# Tuning a helical minibinder against a Cocleimonas ferredoxin subunit

A tryptophan on a surface loop was the landmark of this binding site, with a methionine, histidines, a proline and some acidic side chains nearby. The target was the nitrite reductase/ring-hydroxylating ferredoxin subunit from Cocleimonas, possibly just one domain of it, and the binder was a 94-residue minibinder. All structures and changes in binding described here were computed, and none was measured in the lab.

Target sequence: MKKDSAVTNQFLCKLSDLEDLSCKGFTVDVKQNSSRIFIIRKGDDVFGYLNVCPHALAPLEWNPDDFLDENKEHIICSMHAAKFTIEEGVCIEGPCIGASLTSVNLVIKDGVIYLS

Starting binder: QSLLFSESGPMPYERFVRVFRELSPYLEEFDAEEFLEIFGSFPEEIRERFVEHATLSAASYRSYLEEGYTPREWAIWFLRSLAHILRKVLRRLQ

Structure prediction before any mutation:
């Protein structure tokens, strides 16, 4: 009995669907609940977070699929302009220093991004 | 404080303008009248969405104070969020 029991990943998109420093939002199932997430491509890496600002408890974006500041250096929440690191989701500027976005686990397999 | 943070739905446009003008001195790089002129040029549905967003952003005031932020600090971040959104709207409208 050696069947791989882990094929529960949710398809999100292809890595090639994202340009460097581009973002995309999704509605996904997380622990039996429908949740909003977003992902960010940076180089060959992809980072994912729940779409909930830890202070305002609201979605981050004003325009669909647009989660970064003007210079594409940080994740920004539209509620109070709080900024978070792309790689870690840690607040580095704004009213939530010490807080973080909630990470989601992503897997890239054969050029396809899945929520795991 | 209660005048600025109505708990009944989105604030009327005139109240938004007054709140914005009252707070704008806290952020010196922020030209309030230039901002309001640009904002006033937006289509009505965009202005309404903006004011609704500003109302939600303003609702955090009490939470900020409980976390140890001053009213000045709150006002700065509130204004920066509005400037951020203004720039996002301008980019979409060309």
């Amino acid at each position: 009995m050696k069947k791989d029991s882990a094929v529960t990943n949710q398809f999100l998109c292809k890595l090639s669907d994202l340009e460097d420093l581009s973002c995309k939002g999704f509605t996904v199932d997380v622990k039996q609940n429908s949740s909003r997430i977003f992902i960010i491509r940076k180089g060959d890496d992809v980072f994912g977070y729940l779409n909930v600002c830890p202070h305002a408890l609201a979605p981050l974006e004003w325009n669909p699929d647009d989660f970064l500041d003007e210079n594409k250096e940080h994740i920004i929440c539209s509620m109070h302009a709080a900024k978070f690191t792309i790689e870690e989701g840690v607040c580095i500027e704004g009213p939530c220093i010490g807080a973080s976005l909630t990470s989601v686990n992503l897997v890239i397999k054969d050029g396809v991004i899945y929520l795991s | 404080q209660s005048l600025l943070f109505s708990e009944s739905g989105p604030m009327p446009y005139e109240r938004f303008v007054r709140v914005f003008r009252e707070l704008s001195p806290y952020l010196e790089e922020f030209d309030a009248e230039e901002f309001l002129e640009i904002f006033g040029s937006f289509p009505e549905e965009i202005r309404e969405r903006f004011v609704e967003h500003a109302t939600l952003s303003a609702a955090s005031y009490r939470s900020y104070l409980e976390e140890g932020y001053t009213p000045r600090e709150w006002a700065i971040w509130f204004l920066r969020s509005l400037a951020h959104i203004l720039r996002k709207v301008l980019r979409r409208l060309q």

The starting binder faced the target mainly with helices 3 and 4 and the loop between them. Every replacement below was made in the binder, on the best design so far.

## 1. F50I

With F50I in helix 3, the binder's predicted grip on the target stayed about as it was. The original phenylalanine only grazed the target's tryptophan, W62, whereas isoleucine rested against it more fully. A branched aliphatic side chain is a reasonable partner for an indole ring, but the closer contact brought no evident benefit, and F50 stayed.

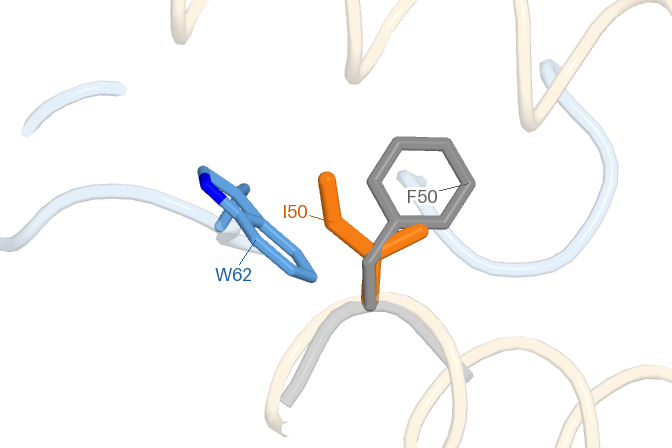
F50I beside target W62, with the old side chain in gray, the new one in orange and target residues in blue. Dashes in these pictures mark polar contacts in a single prediction; the discussion ignores those that don't recur across predictions.

## 2. I85L+K88R

For I85L+K88R, both in helix 4, the computed outcome was strongly negative for binding. Binder I85 had lain against target W62 and S78, while binder K88 formed a salt bridge with target D66 and a hydrogen bond to the backbone of target L68. The variant could not be placed reliably on the target, so there were no new contacts to read.

Both replacements look conservative, yet leucine branches at a different carbon and arginine ends in a broad, flat group. Either change of shape might have spoiled the fit. The pair was dropped.

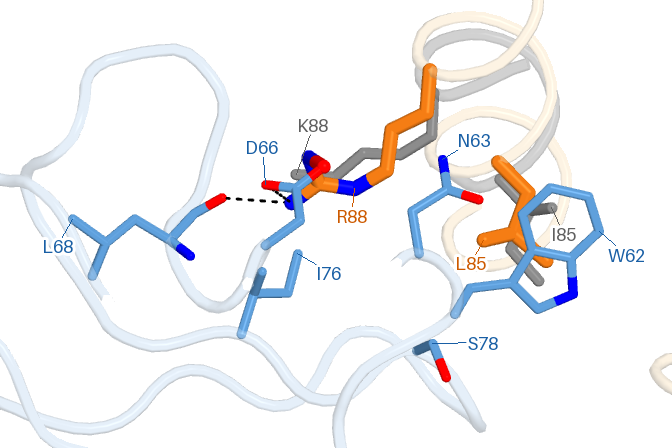
I85L+K88R with target W62, N63, D66, L68, I76 and S78.

## 3. K88H

K88H, compared with the best design so far, was predicted to reduce affinity. Histidine still touched target D66, but the salt bridge and the hydrogen bond to the target's L68 backbone were gone. Being shorter than lysine and mostly uncharged at neutral pH, it probably lacked the reach and charge this acidic loop called for. K88 was retained.

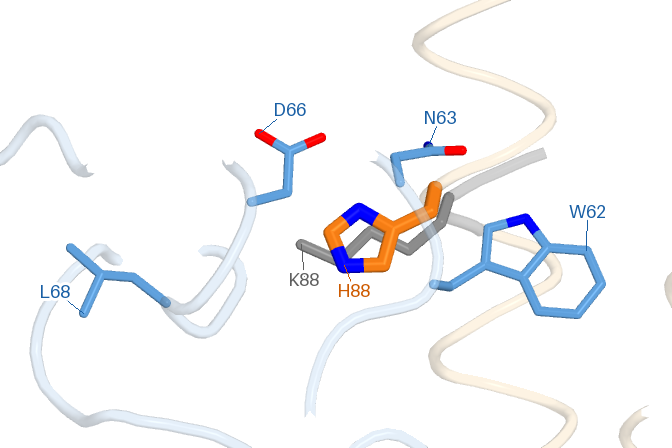
K88H with target W62, N63, D66 and L68.

## 4. I85V

The verdict on I85V was that it benefited modelled binding. Valine kept the contact with target W62 and gave up the one with target S78. Elsewhere, binder Y69 lost a hydrogen bond to the backbone of target P95.

Lost contacts do not explain a gain. One possibility is that valine, branched like isoleucine but a carbon smaller, let helix 4 settle more comfortably against the tryptophan. I85V was carried forward.

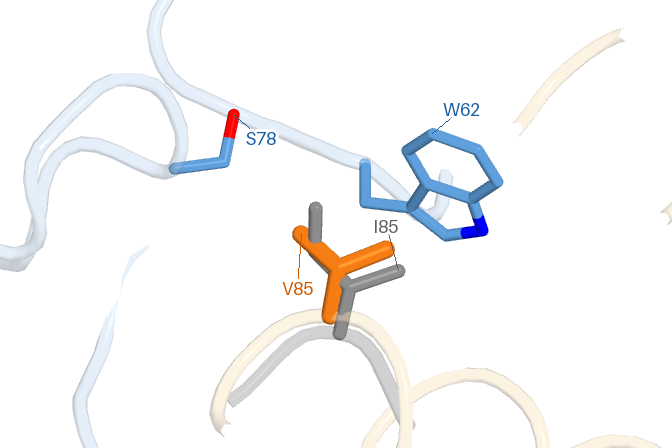
I85V with target W62 and S78.

## 5. H53E

The H53E variant's predicted affinity was much lower than that of the best design so far. In helix 3, binder H53 had nestled among target W62, S78 and M79 and hydrogen-bonded to the S78 backbone. With glutamate, no dependable bound arrangement emerged.

A carboxylate is costly to bury beside tryptophan and methionine, and it cannot donate a hydrogen bond as the histidine ring can. Either shortcoming could have mattered, and H53 stayed.

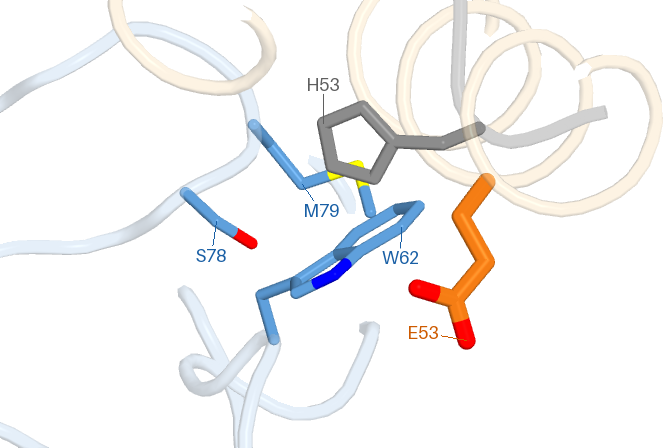
H53E with target W62, S78 and M79, the variant laid onto the earlier design's pose.

## 6. L56N+S60N

The L56N+S60N variant, altered twice in helix 3, was expected to bind more weakly than the best design so far. Binder position 56 only brushed target M79, whether as leucine or asparagine. At binder position 60, serine's hydrogen bond to target H80 gave way to simple contact. Binder Y69 regained its bond to the target's P95 backbone.

Losing the bond to the histidine was a plausible cause, but so was putting a polar amide beside methionine. The effects could not be separated, and neither replacement was kept.

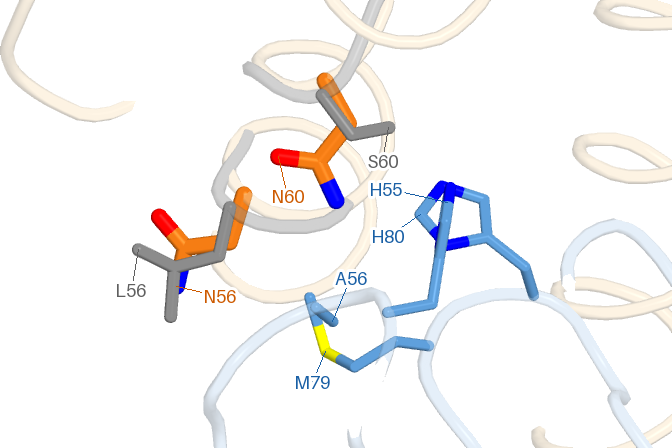
L56N+S60N with target H55, A56, M79 and H80.

## 7. S57R+R80Y

S57R+R80Y greatly loosened the binder's modelled hold on the target, leaving no trustworthy picture of the complex. Binder S57, in helix 3, had sat against target M79 and hydrogen-bonded to both the M79 backbone and target H80. Binder R80, in helix 4, had only skimmed target A81.

Arginine seemed too long for the snug space the serine had filled, although a contribution from the new tyrosine could not be excluded. Both replacements were discarded.

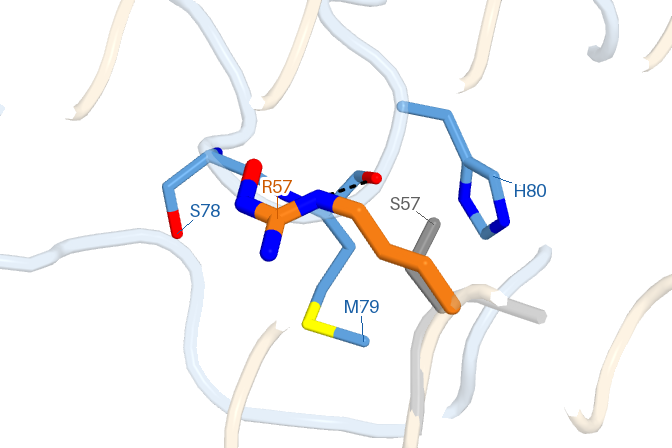
S57R with target S78, M79 and H80.

## 8. V17E

Computed against the best design so far, V17E came out flat for binding. This position lay in helix 1, and neither valine nor glutamate made any lasting contact with the target. The new charge was presumably too remote to influence the interface. V17 was left in place.

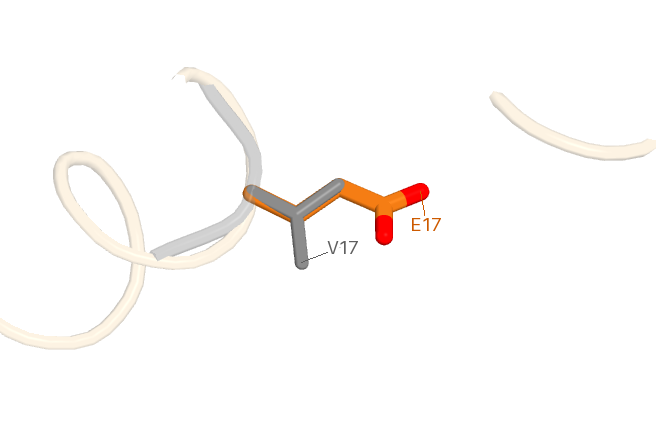
V17E, with no target residue close enough to be drawn.

## 9. S57Y

S57Y was predicted to reduce affinity sharply. Tyrosine leaned against target M79 and H80 but made none of the serine's hydrogen bonds. The neighbors shifted too: binder S60 lost its bond to target H80, and binder H53 no longer lay against target S78. New contacts from binder W77 to target A81 and from binder S81 to the target's S78 backbone did not compensate.

This variant isolated position 57 and agreed with the arginine-containing one. The likely lesson was that only a small side chain let helix 3 come close enough to make its hydrogen bonds. S57 stayed.

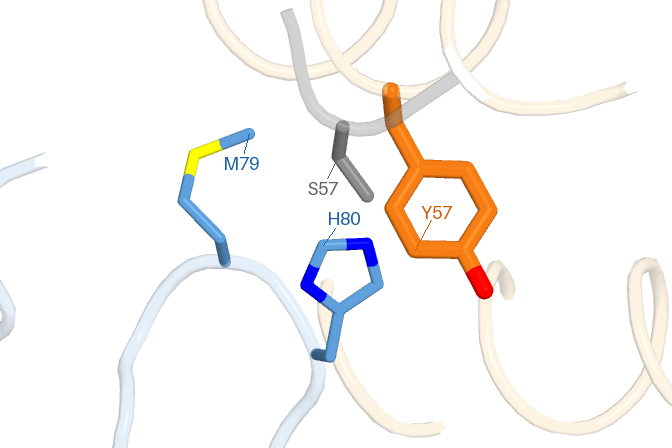
S57Y with target M79 and H80.

## 10. Y69M

Y69M, in the loop between helices 3 and 4, proved inconsequential for computed binding. In the best design so far, tyrosine had covered target P95 and I97 and hydrogen-bonded to the backbones of target C96 and I97. Methionine kept only the P95 contact. Binder S57 and Y64 also lost hydrogen bonds to target H80, while binder S60 picked up contact with target A56 and binder Y61 with target H80.

Nonpolar contact with the proline may have been what counted here, or the gains may have offset the losses. With no clear advantage, methionine was not adopted.

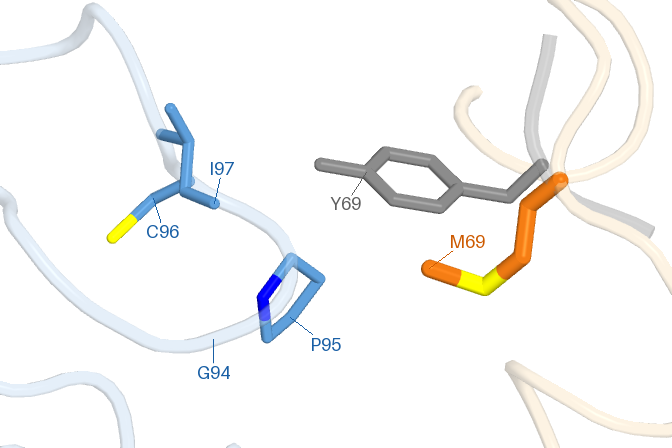
Y69M with target G94, P95, C96 and I97.

## 11. H53L

With H53L, predicted affinity fell far below that of the best design so far, and no credible binding mode was found. Leucine might seem well suited to target W62 and M79, but it could not reproduce the histidine's hydrogen bond to the target's S78 backbone.

Since a charged and a nonpolar replacement had both fared badly, the pocket apparently wanted what histidine combined: a flat ring and a hydrogen-bond donor. H53 was kept again.

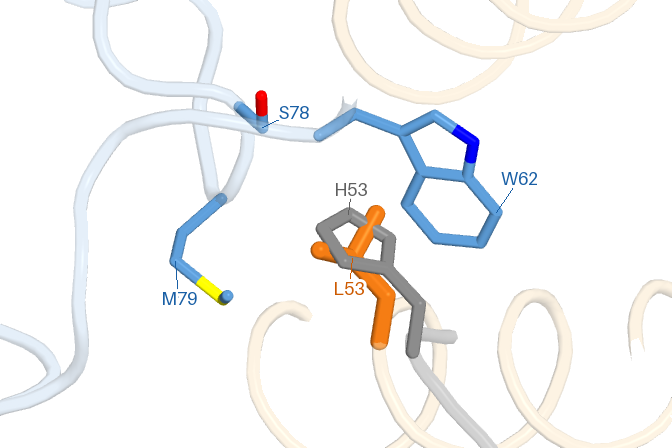
H53L with target W62, S78 and M79.

## 12. P12S+L82M

The P12S+L82M variant was expected to bind more strongly than the best design so far. Binder position 12, in a loop, had no persistent target contact before or after. In helix 4, L82 had none either, but M82 just reached target M79. Neighboring binder S81 also gained contact with target A81.

Flexible methionine may have improved the local fit, though these changes were subtle and the serine could have acted through the binder's fold. Neither could be credited alone, and both were carried forward.

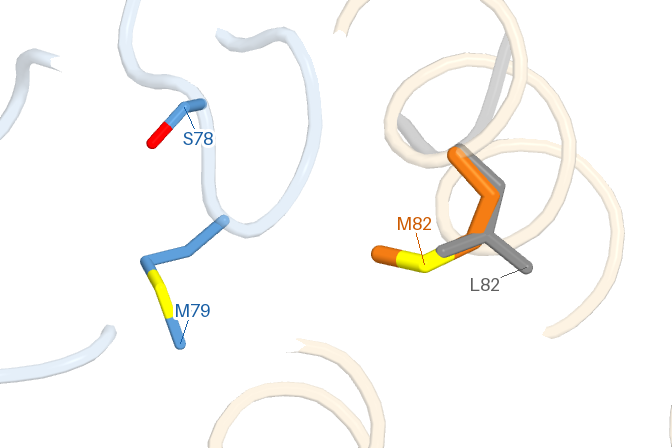
L82M with target S78 and M79.

## 13. Y69R

Y69R considerably weakened the binder's predicted grip. In the current design, binder Y69 rested on target P95; with arginine, the position of the binder on the target became uncertain.

Methionine had been tolerated here, so an aromatic ring was evidently not required. More likely, the proline patch suited an uncharged, largely hydrophobic partner and accommodated a guanidinium group poorly. Y69 remained.

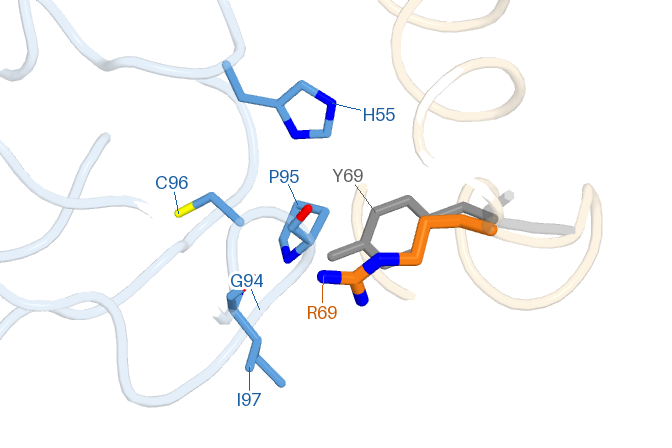
Y69R with target H55, G94, P95, C96 and I97, the variant laid onto the earlier design's pose.

## 14. M82W+R92L

For M82W+R92L, both in helix 4, the computed effect on binding was heavily negative. Tryptophan lost the methionine's light touch on target M79. Binder R92 had glanced off target N63 and P64, and leucine kept only the faint N63 contact. Elsewhere, binder W77 parted from target E93, binder S81 from target A81, and binder K88 lost a backbone hydrogen bond to target N63.

Losses along the length of helix 4 suggested that it had shifted. The bulky tryptophan could have caused that, but its effect was not separable from removing the arginine. The pair was dropped.

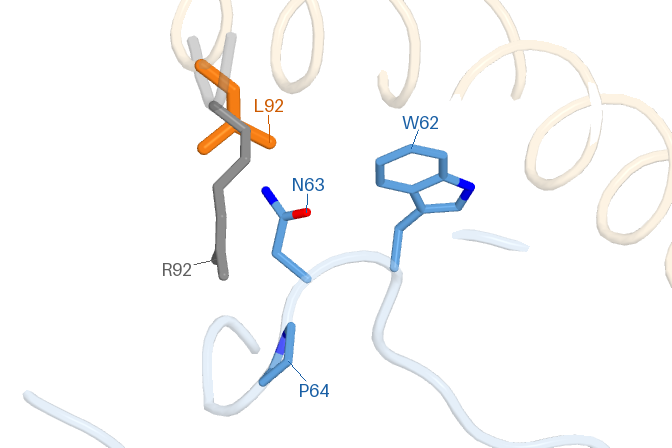
R92L with target W62, N63 and P64.

## 15. F50W

F50W, set against the best design so far, was predicted to lower affinity. Tryptophan made fuller contact with target W62 than phenylalanine had, so the contacts alone did not account for the decline. Isoleucine had also increased that contact without helping, and perhaps the larger indole added crowding. F50 stayed.

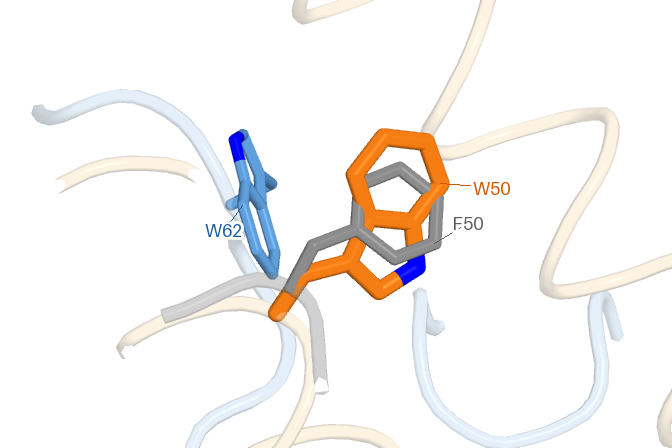
F50W beside target W62.

## 16. S81A

S81A, in helix 4, was judged beneficial for modelled binding. Binder S81 had hydrogen-bonded to the backbone of target M79 while touching target H80 and A81. Alanine gave up that bond, kept the other contacts and settled against M79 as well.

A buried hydroxyl has to repay the cost of leaving water, and this one may not have done so. Alanine also favors helices and suits a tight, partly nonpolar space. S81A was kept.

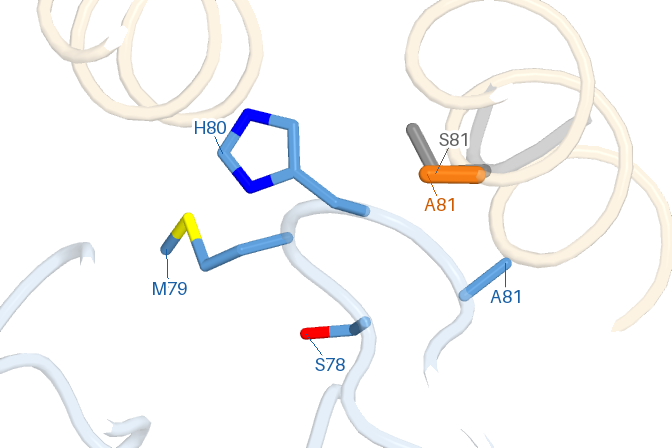
S81A with target S78, M79, H80 and A81.

## The final design and what the target favored

The best design overall carried P12S+S81A+L82M+I85V. It was predicted to bind far better than the starting design, and its interface was modelled with confidence.

Final binder: QSLLFSESGPMSYERFVRVFRELSPYLEEFDAEEFLEIFGSFPEEIRERFVEHATLSAASYRSYLEEGYTPREWAIWFLRAMAHVLRKVLRRLQ

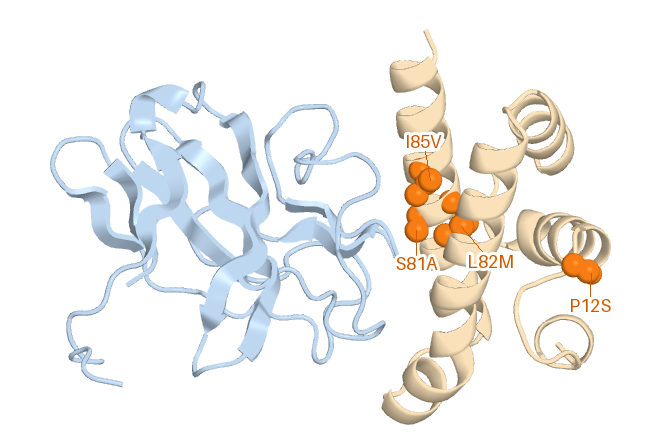
The whole final complex, with the target in pale blue, the binder in pale orange and side chains that differ from the start as orange spheres.

The predictions favored a close fit around target W62 and the target's S78 to H80 loop. In binder helix 3, that meant histidine at 53 and a small hydrogen-bonding serine at 57, with L56 and S60 best left as they were. In helix 4, it meant compact nonpolar residues, alanine at 81 and valine at 85. Binder R49 and V89 also met target W62, and binder Y64 lay against target H55, H80 and P95, though these positions were never varied.

Toward the edges, the predictions favored lysine at binder position 88 for target D66 and the L68 backbone, and tyrosine or methionine at binder position 69 over target P95. They argued against bulk at binder position 57, tryptophan at 50, arginine at 69, and glutamate or leucine at 53. Throughout, a side chain's fit was a better guide to predicted binding than how much of the target it touched.